Engineer: The target is elongation factor P 2 (efp2) from Mesorhizobium japonicum: MVKVIASSLRKGNVVDKDGKLYVILFAENIHPGKGTPVTQLDMRRIGDGVKVSERYRTTEQVERAYVEEREHTFLYADGEGFHFMNPETYDQVAVSEAVVGDAAPYLQEGMPVQVSQFNGIAISLVLPQRATFEVVETEPTTKGQTASSSYKPAVLSNGVRTAVPPHIAPGTRVVVMTADGSYVERAKD

The starting antibody Fv, VH and VL, is: VH: QVQLVQSGAEVKKPGSSVKVSCKASGGTFDEYAISWVRQAPGQGLEWMGSIIPTQGAASYAKKFQGRVTITADESTSTAYMELSSLRSEDTAVYYCARVGWKGWSYYMDVWGQGTLVTVSS VL: SYELTQPPSVSVAPGQTARITCGANNIGSKSVHWYQQKAGQAPVLVVSSDSNRPSGIPERISGSNSGNTATLTISRVEAGDEADYYCQVFDKSSMHYVFGTGTKVTVL

The two are predicted to dock like this:
Amino acid sequence: MVKVIASSLRKGNVVDKDGKLYVILFAENIHPGKGTPVTQLDMRRIGDGVKVSERYRTTEQVERAYVEEREHTFLYADGEGFHFMNPETYDQVAVSEAVVGDAAPYLQEGMPVQVSQFNGIAISLVLPQRATFEVVETEPTTKGQTASSSYKPAVLSNGVRTAVPPHIAPGTRVVVMTADGSYVERAKD
Amino acid sequence: QVQLVQSGAEVKKPGSSVKVSCKASGGTFDEYAISWVRQAPGQGLEWMGSIIPTQGAASYAKKFQGRVTITADESTSTAYMELSSLRSEDTAVYYCARVGWKGWSYYMDVWGQGTLVTVSS
Amino acid sequence: SYELTQPPSVSVAPGQTARITCGANNIGSKSVHWYQQKAGQAPVLVVSSDSNRPSGIPERISGSNSGNTATLTISRVEAGDEADYYCQVFDKSSMHYVFGTGTKVTVL
Repeated sequence: MVKVIASSLRKGNVVDKDGKLYVILFAENIHPGKGTPVTQLDMRRIGDGVKVSERYRTTEQVERAYVEEREHTFLYADGEGFHFMNPETYDQVAVSEAVVGDAAPYLQEGMPVQVSQFNGIAISLVLPQRATFEVVETEPTTKGQTASSSYKPAVLSNGVRTAVPPHIAPGTRVVVMTADGSYVERAKD
Repeated sequence: QVQLVQSGAEVKKPGSSVKVSCKASGGTFDEYAISWVRQAPGQGLEWMGSIIPTQGAASYAKKFQGRVTITADESTSTAYMELSSLRSEDTAVYYCARVGWKGWSYYMDVWGQGTLVTVSS
Repeated sequence: SYELTQPPSVSVAPGQTARITCGANNIGSKSVHWYQQKAGQAPVLVVSSDSNRPSGIPERISGSNSGNTATLTISRVEAGDEADYYCQVFDKSSMHYVFGTGTKVTVL
């Protein structure tokens, strides 16, 4: 255990609160015009999966648990879960659908993923910030449209729904944020 | 205090499977991992794998990967270890143990009574 | 693979001190745990994290760890201390639990 200030906590960190472990699902530092800055934490208790939301003063000390964070390579998914390999030891780790969560559609074979392990067991993942997918459905391109106010619905090759600029046609490869599927740019092939 | 109660002794033929149970009595597993450790006659302790029951995720020793499956039923506070493709060298006492922790310090603070599995033709 | 080496046996007279060693490269940087296993019984944790005693373990049982050797010390040995003793670490490089080879303590 190591004490850290609340404002330093990020998604995937594990904290010890009153002898229980929590995985950070979402962290936001809030700086009101008046009053004390706070850190909002949404967390999942490891023991029973109960979700809690708490506010801390940004400078409040919180005990952070020791987890091993190590790069793994995504292999495949099956009925038992999502399978990753440590590229140095070749050991495989199966990660449950509950732990992978909303990241599942962004995983690609061979993708480097940071895996956090507690007791040698995977409890959270961090994907690369960006990934490339093909647009499989969107409205036809209309000449003369501007991009900024006219983002249109699209479906990516992984099934994720997003919005893209009007000049993007079906079949275009695009870079998206793995956190929410938001469009970044056309892929540079 | 929580106690771990295991299923009874078993005699198995080579090539078959065995599934040993480990039930928490006087409590639940809570946030603790459950490890499986075996001991062949006259030999030392050998870690096989672990599970966090509330997560359903397991970790396996490299030697046993592919032959061992560790599961848990959180609603009954019971963990299971299944070993397949049994050989005579799998004759051993199989223990479950609760893993206590402090930092990177992981240790088995509560042990089941052990389950003798004998593999013979 | 990280291996923990223990002497196969230690003989000690009642009232004397038994010292059980657990050797490995740089074991002093790791947390070492010790288990007592009496004949026909499950192991019991007697020392955690090098030197911590669980509730119910007498003060005459103690542990230390530095350099390449961790040591379990049993002072004023009694007949009831006759057992096999195992050290254990969690090896972060393999993510495996590693047990020592075991030491049989005989009280003569």

Analyst: All the structures and binding effects discussed here are computed predictions rather than measurements.

Engineer: Numbering each chain sequentially, the first step pairs VH Trp104→Lys with VL Phe90→Glu. What happens?

Analyst: It ranks worse than the start, which remains the running best. VH Trp104 originally lies against target Tyr66, Val67 and Glu68, and VL Phe90 against target Asn119 and Gly120. The variant cannot be placed reliably. Trading two aromatic rings for charges probably costs packing, but their effects cannot be separated.

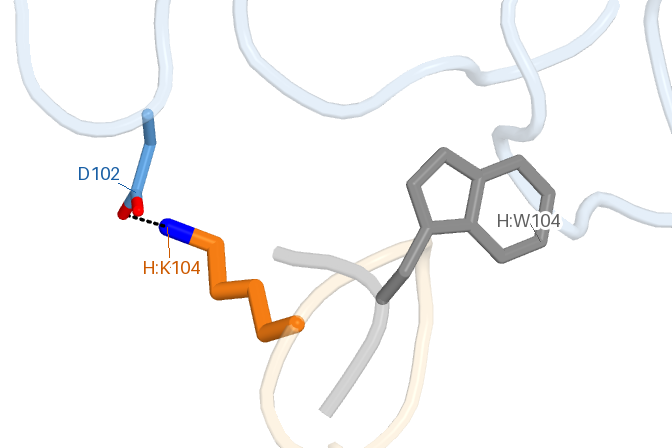
VH Trp104→Lys near target Asp102, with the old binder overlaid on the new pose, the old side chain gray, the new one orange and the target blue. Only one of the repeated predictions is pictured each time, with dashes for its possible hydrogen bonds; the description keeps to bonds found in a majority of the models.

Engineer: What about VH Asp30→Asn with VL Phe90→Ser?

Analyst: The pair is predicted to destabilize the complex, so the start stays. VH Asp30 only grazes target Gly47, whereas serine removes the VL ring covering target Asn119 and Gly120. The ring seems the likelier loss, though two mutations and an uncertain pose leave that open.

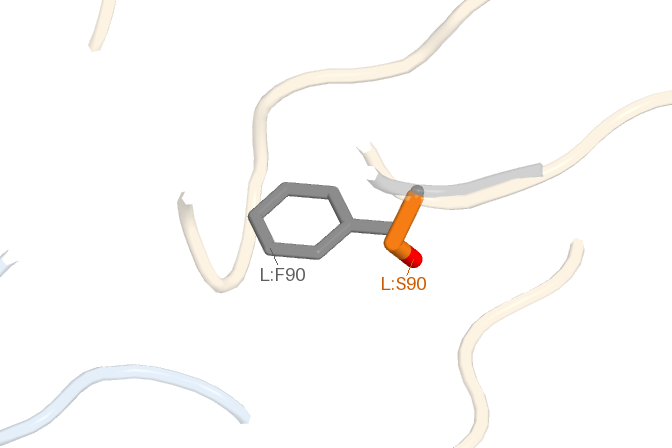
VL Phe90→Ser, with the old binder superimposed on the new pose and no target residue near enough to draw.

Engineer: And VH Thr54→Trp with VH Ala57→Arg?

Analyst: This ranks worse than the start and is dropped. In CDR-H2, VH Thr54 hydrogen-bonds to the backbone of target Ile46 and Gly47, while VH Ala57 brushes target Ala94 and Ile121. Two much larger side chains may crowd the loop, but there is no dependable pose to confirm it.

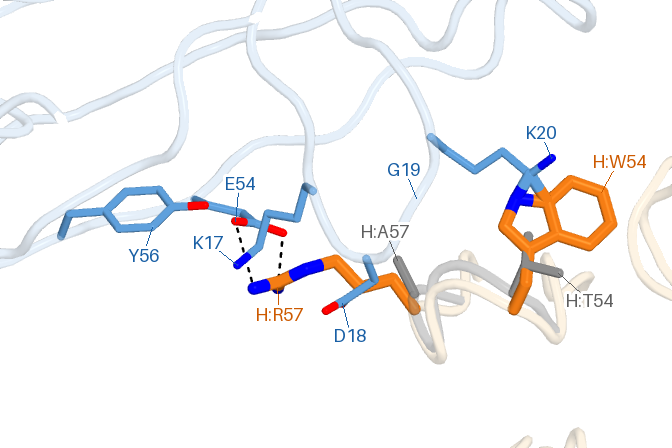
VH Thr54→Trp and VH Ala57→Arg near target Lys17 through Lys20, Glu54 and Tyr56, with the old binder overlaid on the new pose.

Engineer: How does VH Ala57→Thr with VL Phe90→Trp fare?

Analyst: It ranks better, and both mutations enter the running best. VH Thr57 rests against target Ser96, which alanine does not reach, and VL Trp90 keeps a ring on target Asn119. VH Ser50 gains a hydrogen bond to that asparagine, VH Val99 packs against it, and VH Ser59 against target Gly120. Meanwhile, VH Thr54 and Gln55 lose bonds to the target Ile46 backbone, and VH Gln65 loses one to target Gln92. A closer fit around the asparagine may outweigh these losses, but neither mutation earns the credit alone.

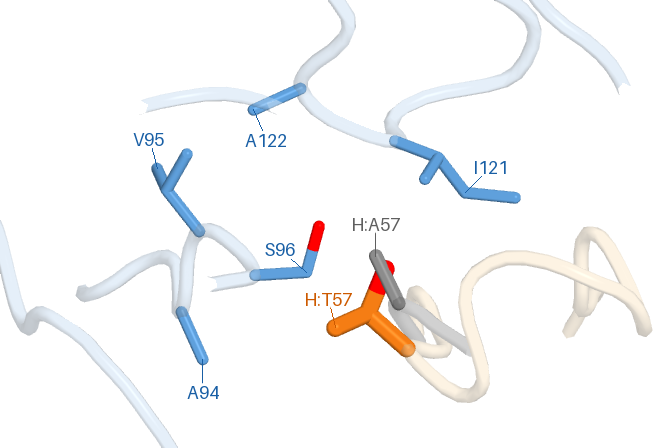
VH Ala57→Thr beside target Ala94, Val95, Ser96, Ile121 and Ala122.

Engineer: What follows from VH Thr57→Ala with VH Val99→Thr?

Analyst: The design ranks far worse than the running best, and neither mutation is kept. The old side chains meet target Ser96 and Asn119, respectively, and the new contacts are uncertain. Since the start accommodates VH Ala57, suspicion falls on the polar group added at VH 99, although this step does not isolate it.

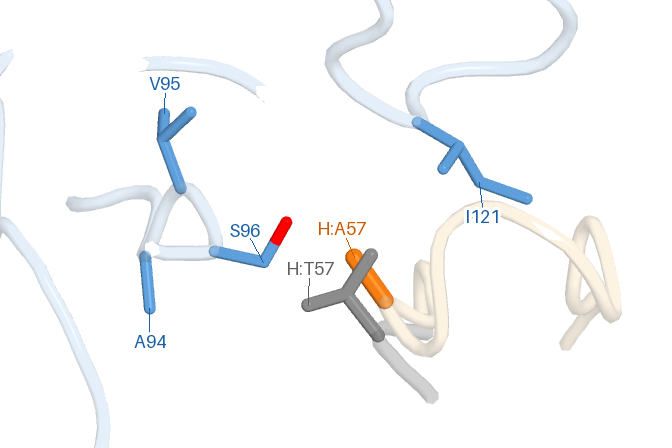
VH Thr57→Ala with target Ala94, Val95, Ser96 and Ile121.

Engineer: What does VH Tyr106→Leu do alone?

Analyst: It is predicted to destabilize the complex severely, so tyrosine stays. This CDR-H3 residue lies against target Phe118 and Asn119 and hydrogen-bonds to the latter's backbone. No convincing pose emerges with leucine, plausibly because it offers neither a flat ring nor a hydroxyl.

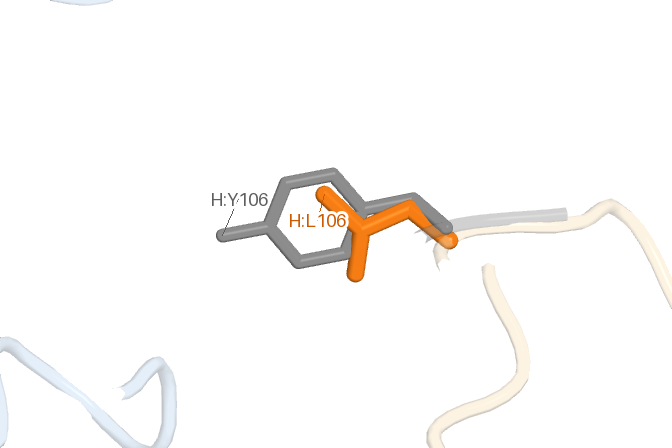
VH Tyr106→Leu, with the old binder overlaid on the new pose and no target residue within drawing range.

Engineer: And VH Ser59→Asn?

Analyst: That ranks slightly better and becomes the running best. Serine bonds to the backbone of target Gly120; asparagine bonds to that of target Asn119 while still touching the glycine. VH Thr54 also regains its bond to target Ile46, and VL Trp90 meets target Gly120, though VL Met95 loses contact with target Arg70. The longer amide may suit this loop's backbone a little better.

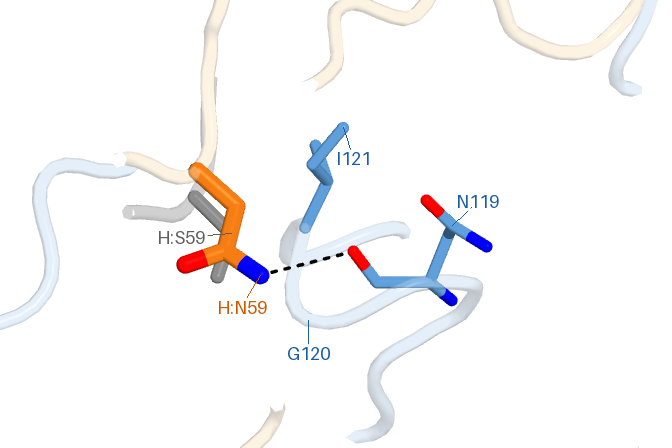
VH Ser59→Asn beside target Asn119, Gly120 and Ile121.

Engineer: How about VH Trp104→Ile?

Analyst: It ranks worse and is set aside. In the running best, tryptophan spans target Val2 and Tyr66, whereas isoleucine reaches only the tyrosine. CDR-H1 picks up hydrogen bonds to the target backbone, but VH Ser50 loses its bond to target Asn119, and VH Trp101 comes off target Phe118. The broad ring may help seat the surrounding loops.

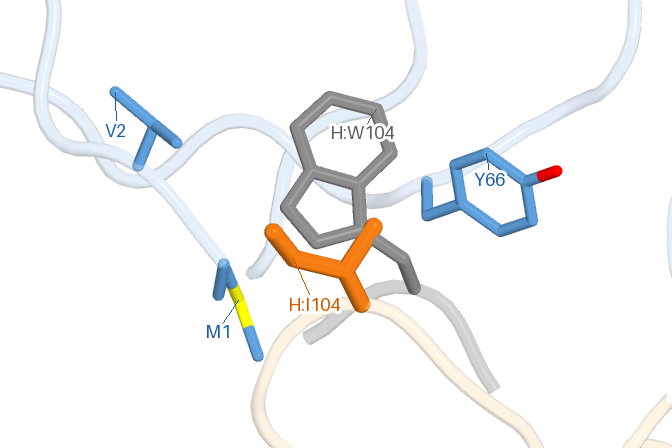
VH Trp104→Ile with target Met1, Val2 and Tyr66.

Engineer: Where does VH Thr54→Gln land?

Analyst: It ranks about the same, and the running best keeps threonine. Glutamine gives up the backbone bonds to target Ile46 and Gly47 but still touches target Asp48. Other gains may compensate: VH Asp30 forms a backbone-to-backbone bond with target Asp48, and VH Thr57 settles against target Ala94 and Val95.

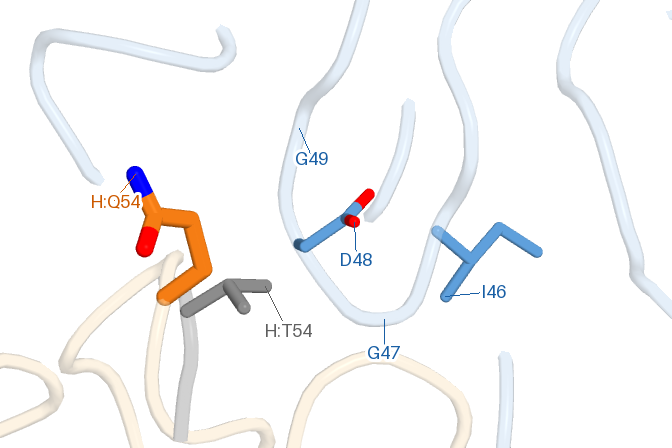
VH Thr54→Gln along target Ile46, Gly47, Asp48 and Gly49.

Engineer: What is the effect of VL Lys92→Arg?

Analyst: It is predicted to stabilize the complex greatly and is carried forward. In CDR-L3, lysine leans on target Tyr66, while arginine forms a salt bridge with target Glu68 and bonds through its own backbone to target Arg70. VH Trp104 also regains target Val67 and Glu68, and VL Met95 regains target Arg70. The charge is unchanged, so the benefit probably comes from the reach and hydrogen-bonding geometry of the guanidinium group.

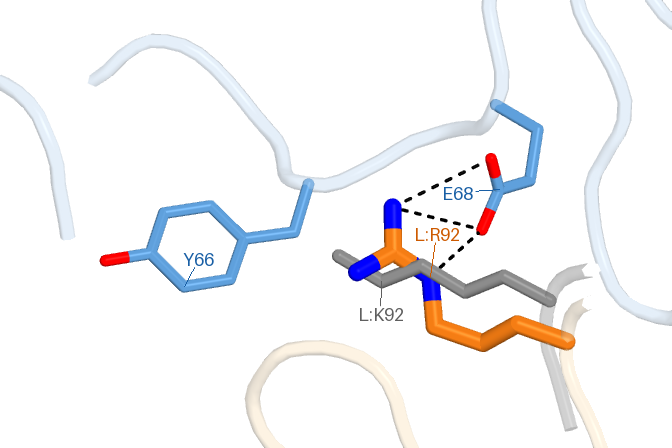
VL Lys92→Arg with target Tyr66 and Glu68.

Engineer: What happens with VH Ile52→His?

Analyst: The variant ranks far worse, so isoleucine is retained. It sits against target Phe118 and Ile121, a hydrophobic patch that likely suits a branched hydrocarbon better than a polar ring. Histidine's own contacts cannot be assigned with confidence.

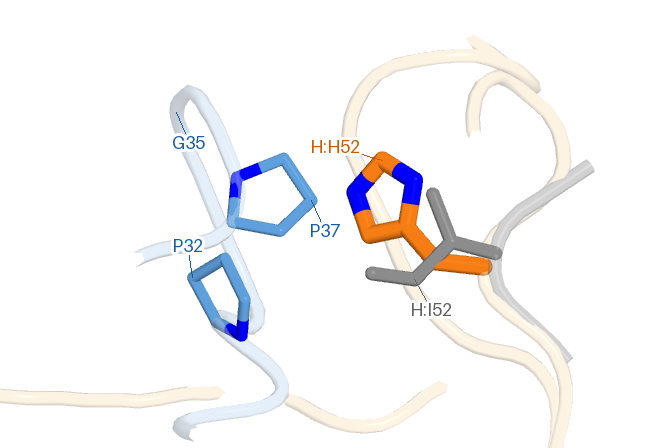
VH Ile52→His near target Pro32, Gly35 and Pro37, with the old binder superimposed on the new pose.

Engineer: And VH Ser50→Tyr?

Analyst: This is predicted to destabilize the complex sharply and is not kept. Serine hydrogen-bonds to target Asn119, and the tyrosine variant has no trustworthy pose. Both carry a hydroxyl, but tyrosine holds it much farther out, on a ring that probably has no room here.

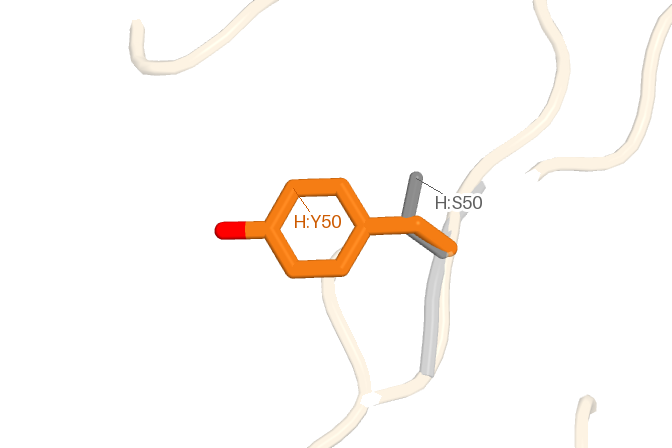
VH Ser50→Tyr, with the old binder overlaid on the new pose and no target residue close enough to show.

Engineer: How does VH Val99→Tyr compare?

Analyst: It ranks far worse, leaving the running best unchanged. Valine now only skims target Asn119, so lost contact hardly explains the drop. Tyrosine may crowd its neighbours around that asparagine, but its placement is too uncertain to tell.

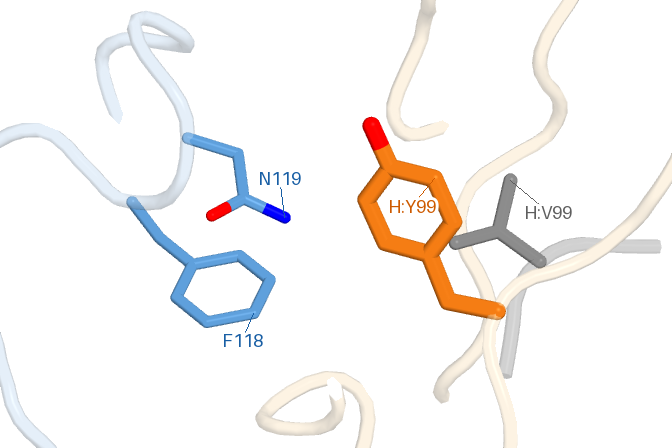
VH Val99→Tyr beside target Phe118 and Asn119.

Engineer: What about VH Gln55→Met?

Analyst: It ranks slightly better and joins the running best. Like glutamine, methionine touches target Ile123 and bonds through its backbone to target Ser96. It also reaches target Ile46 and Val99, suggesting that a flexible nonpolar side chain matches this hydrophobic cluster better than an amide.

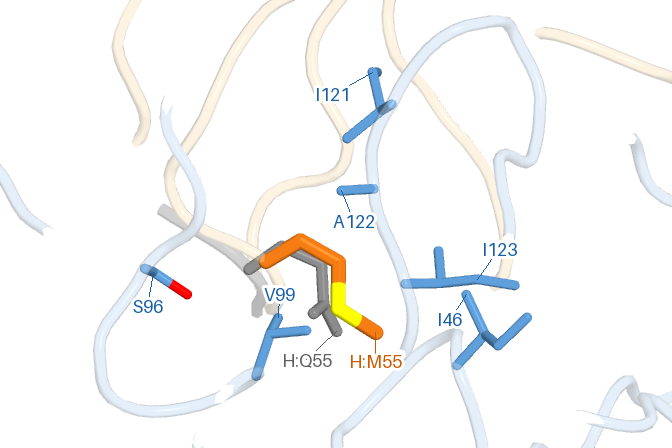
VH Gln55→Met among target Ile46, Ser96, Val99, Ile121, Ala122 and Ile123.

Engineer: Which design is best overall?

Analyst: The one carrying VH Gln55→Met, Ala57→Thr and Ser59→Asn with VL Phe90→Trp and Lys92→Arg. It ranks far better than the start, and its interface is confidently predicted. Its sequence is: VH: QVQLVQSGAEVKKPGSSVKVSCKASGGTFDEYAISWVRQAPGQGLEWMGSIIPTMGTANYAKKFQGRVTITADESTSTAYMELSSLRSEDTAVYYCARVGWKGWSYYMDVWGQGTLVTVSS VL: SYELTQPPSVSVAPGQTARITCGANNIGSKSVHWYQQKAGQAPVLVVSSDSNRPSGIPERISGSNSGNTATLTISRVEAGDEADYYCQVWDRSSMHYVFGTGTKVTVL

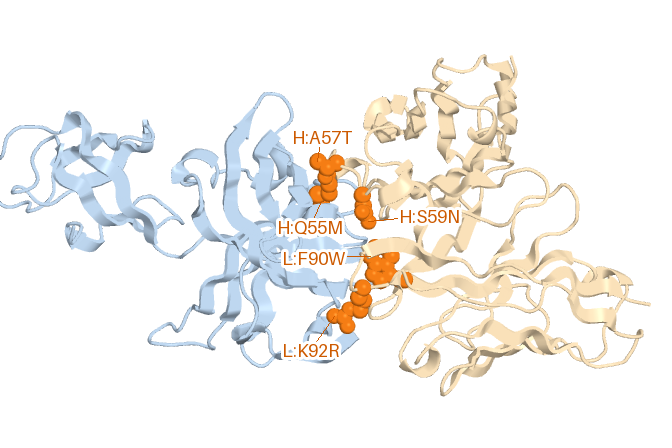
The whole final complex, with the target pale blue, the binder pale orange and the side chains that differ from the start as orange spheres.

Engineer: So what does this target want from a binder?

Analyst: The predictions favor a close fit around target Phe118 through Ile121, centred on Asn119. Aromatics at VH 106 and VL 90 pack there, while VH Ser50, Asn59 and Tyr106 and VL Tyr97 supply hydrogen bonds. Alongside, they favor nonpolar VH Ile52 and, more mildly, VH Met55 against the patch containing target Ile46, Ile121 and Ile123. VH Trp101 covers target Leu21 and Phe118, though it is never varied. Along target Tyr66 through Arg70, they favor a broad ring at VH 104 and arginine at VL 92, paired with target Glu68.

VH 54 accepts threonine or glutamine, and VH Thr57 and VL Trp90 are supported only as a pair. The predictions argue against bulky rings at VH 50 and 99, histidine at VH 52, and aliphatic replacements at VH 104 and 106. Small or charged residues at VL 90 also look unfavorable, although that evidence comes only from paired mutations.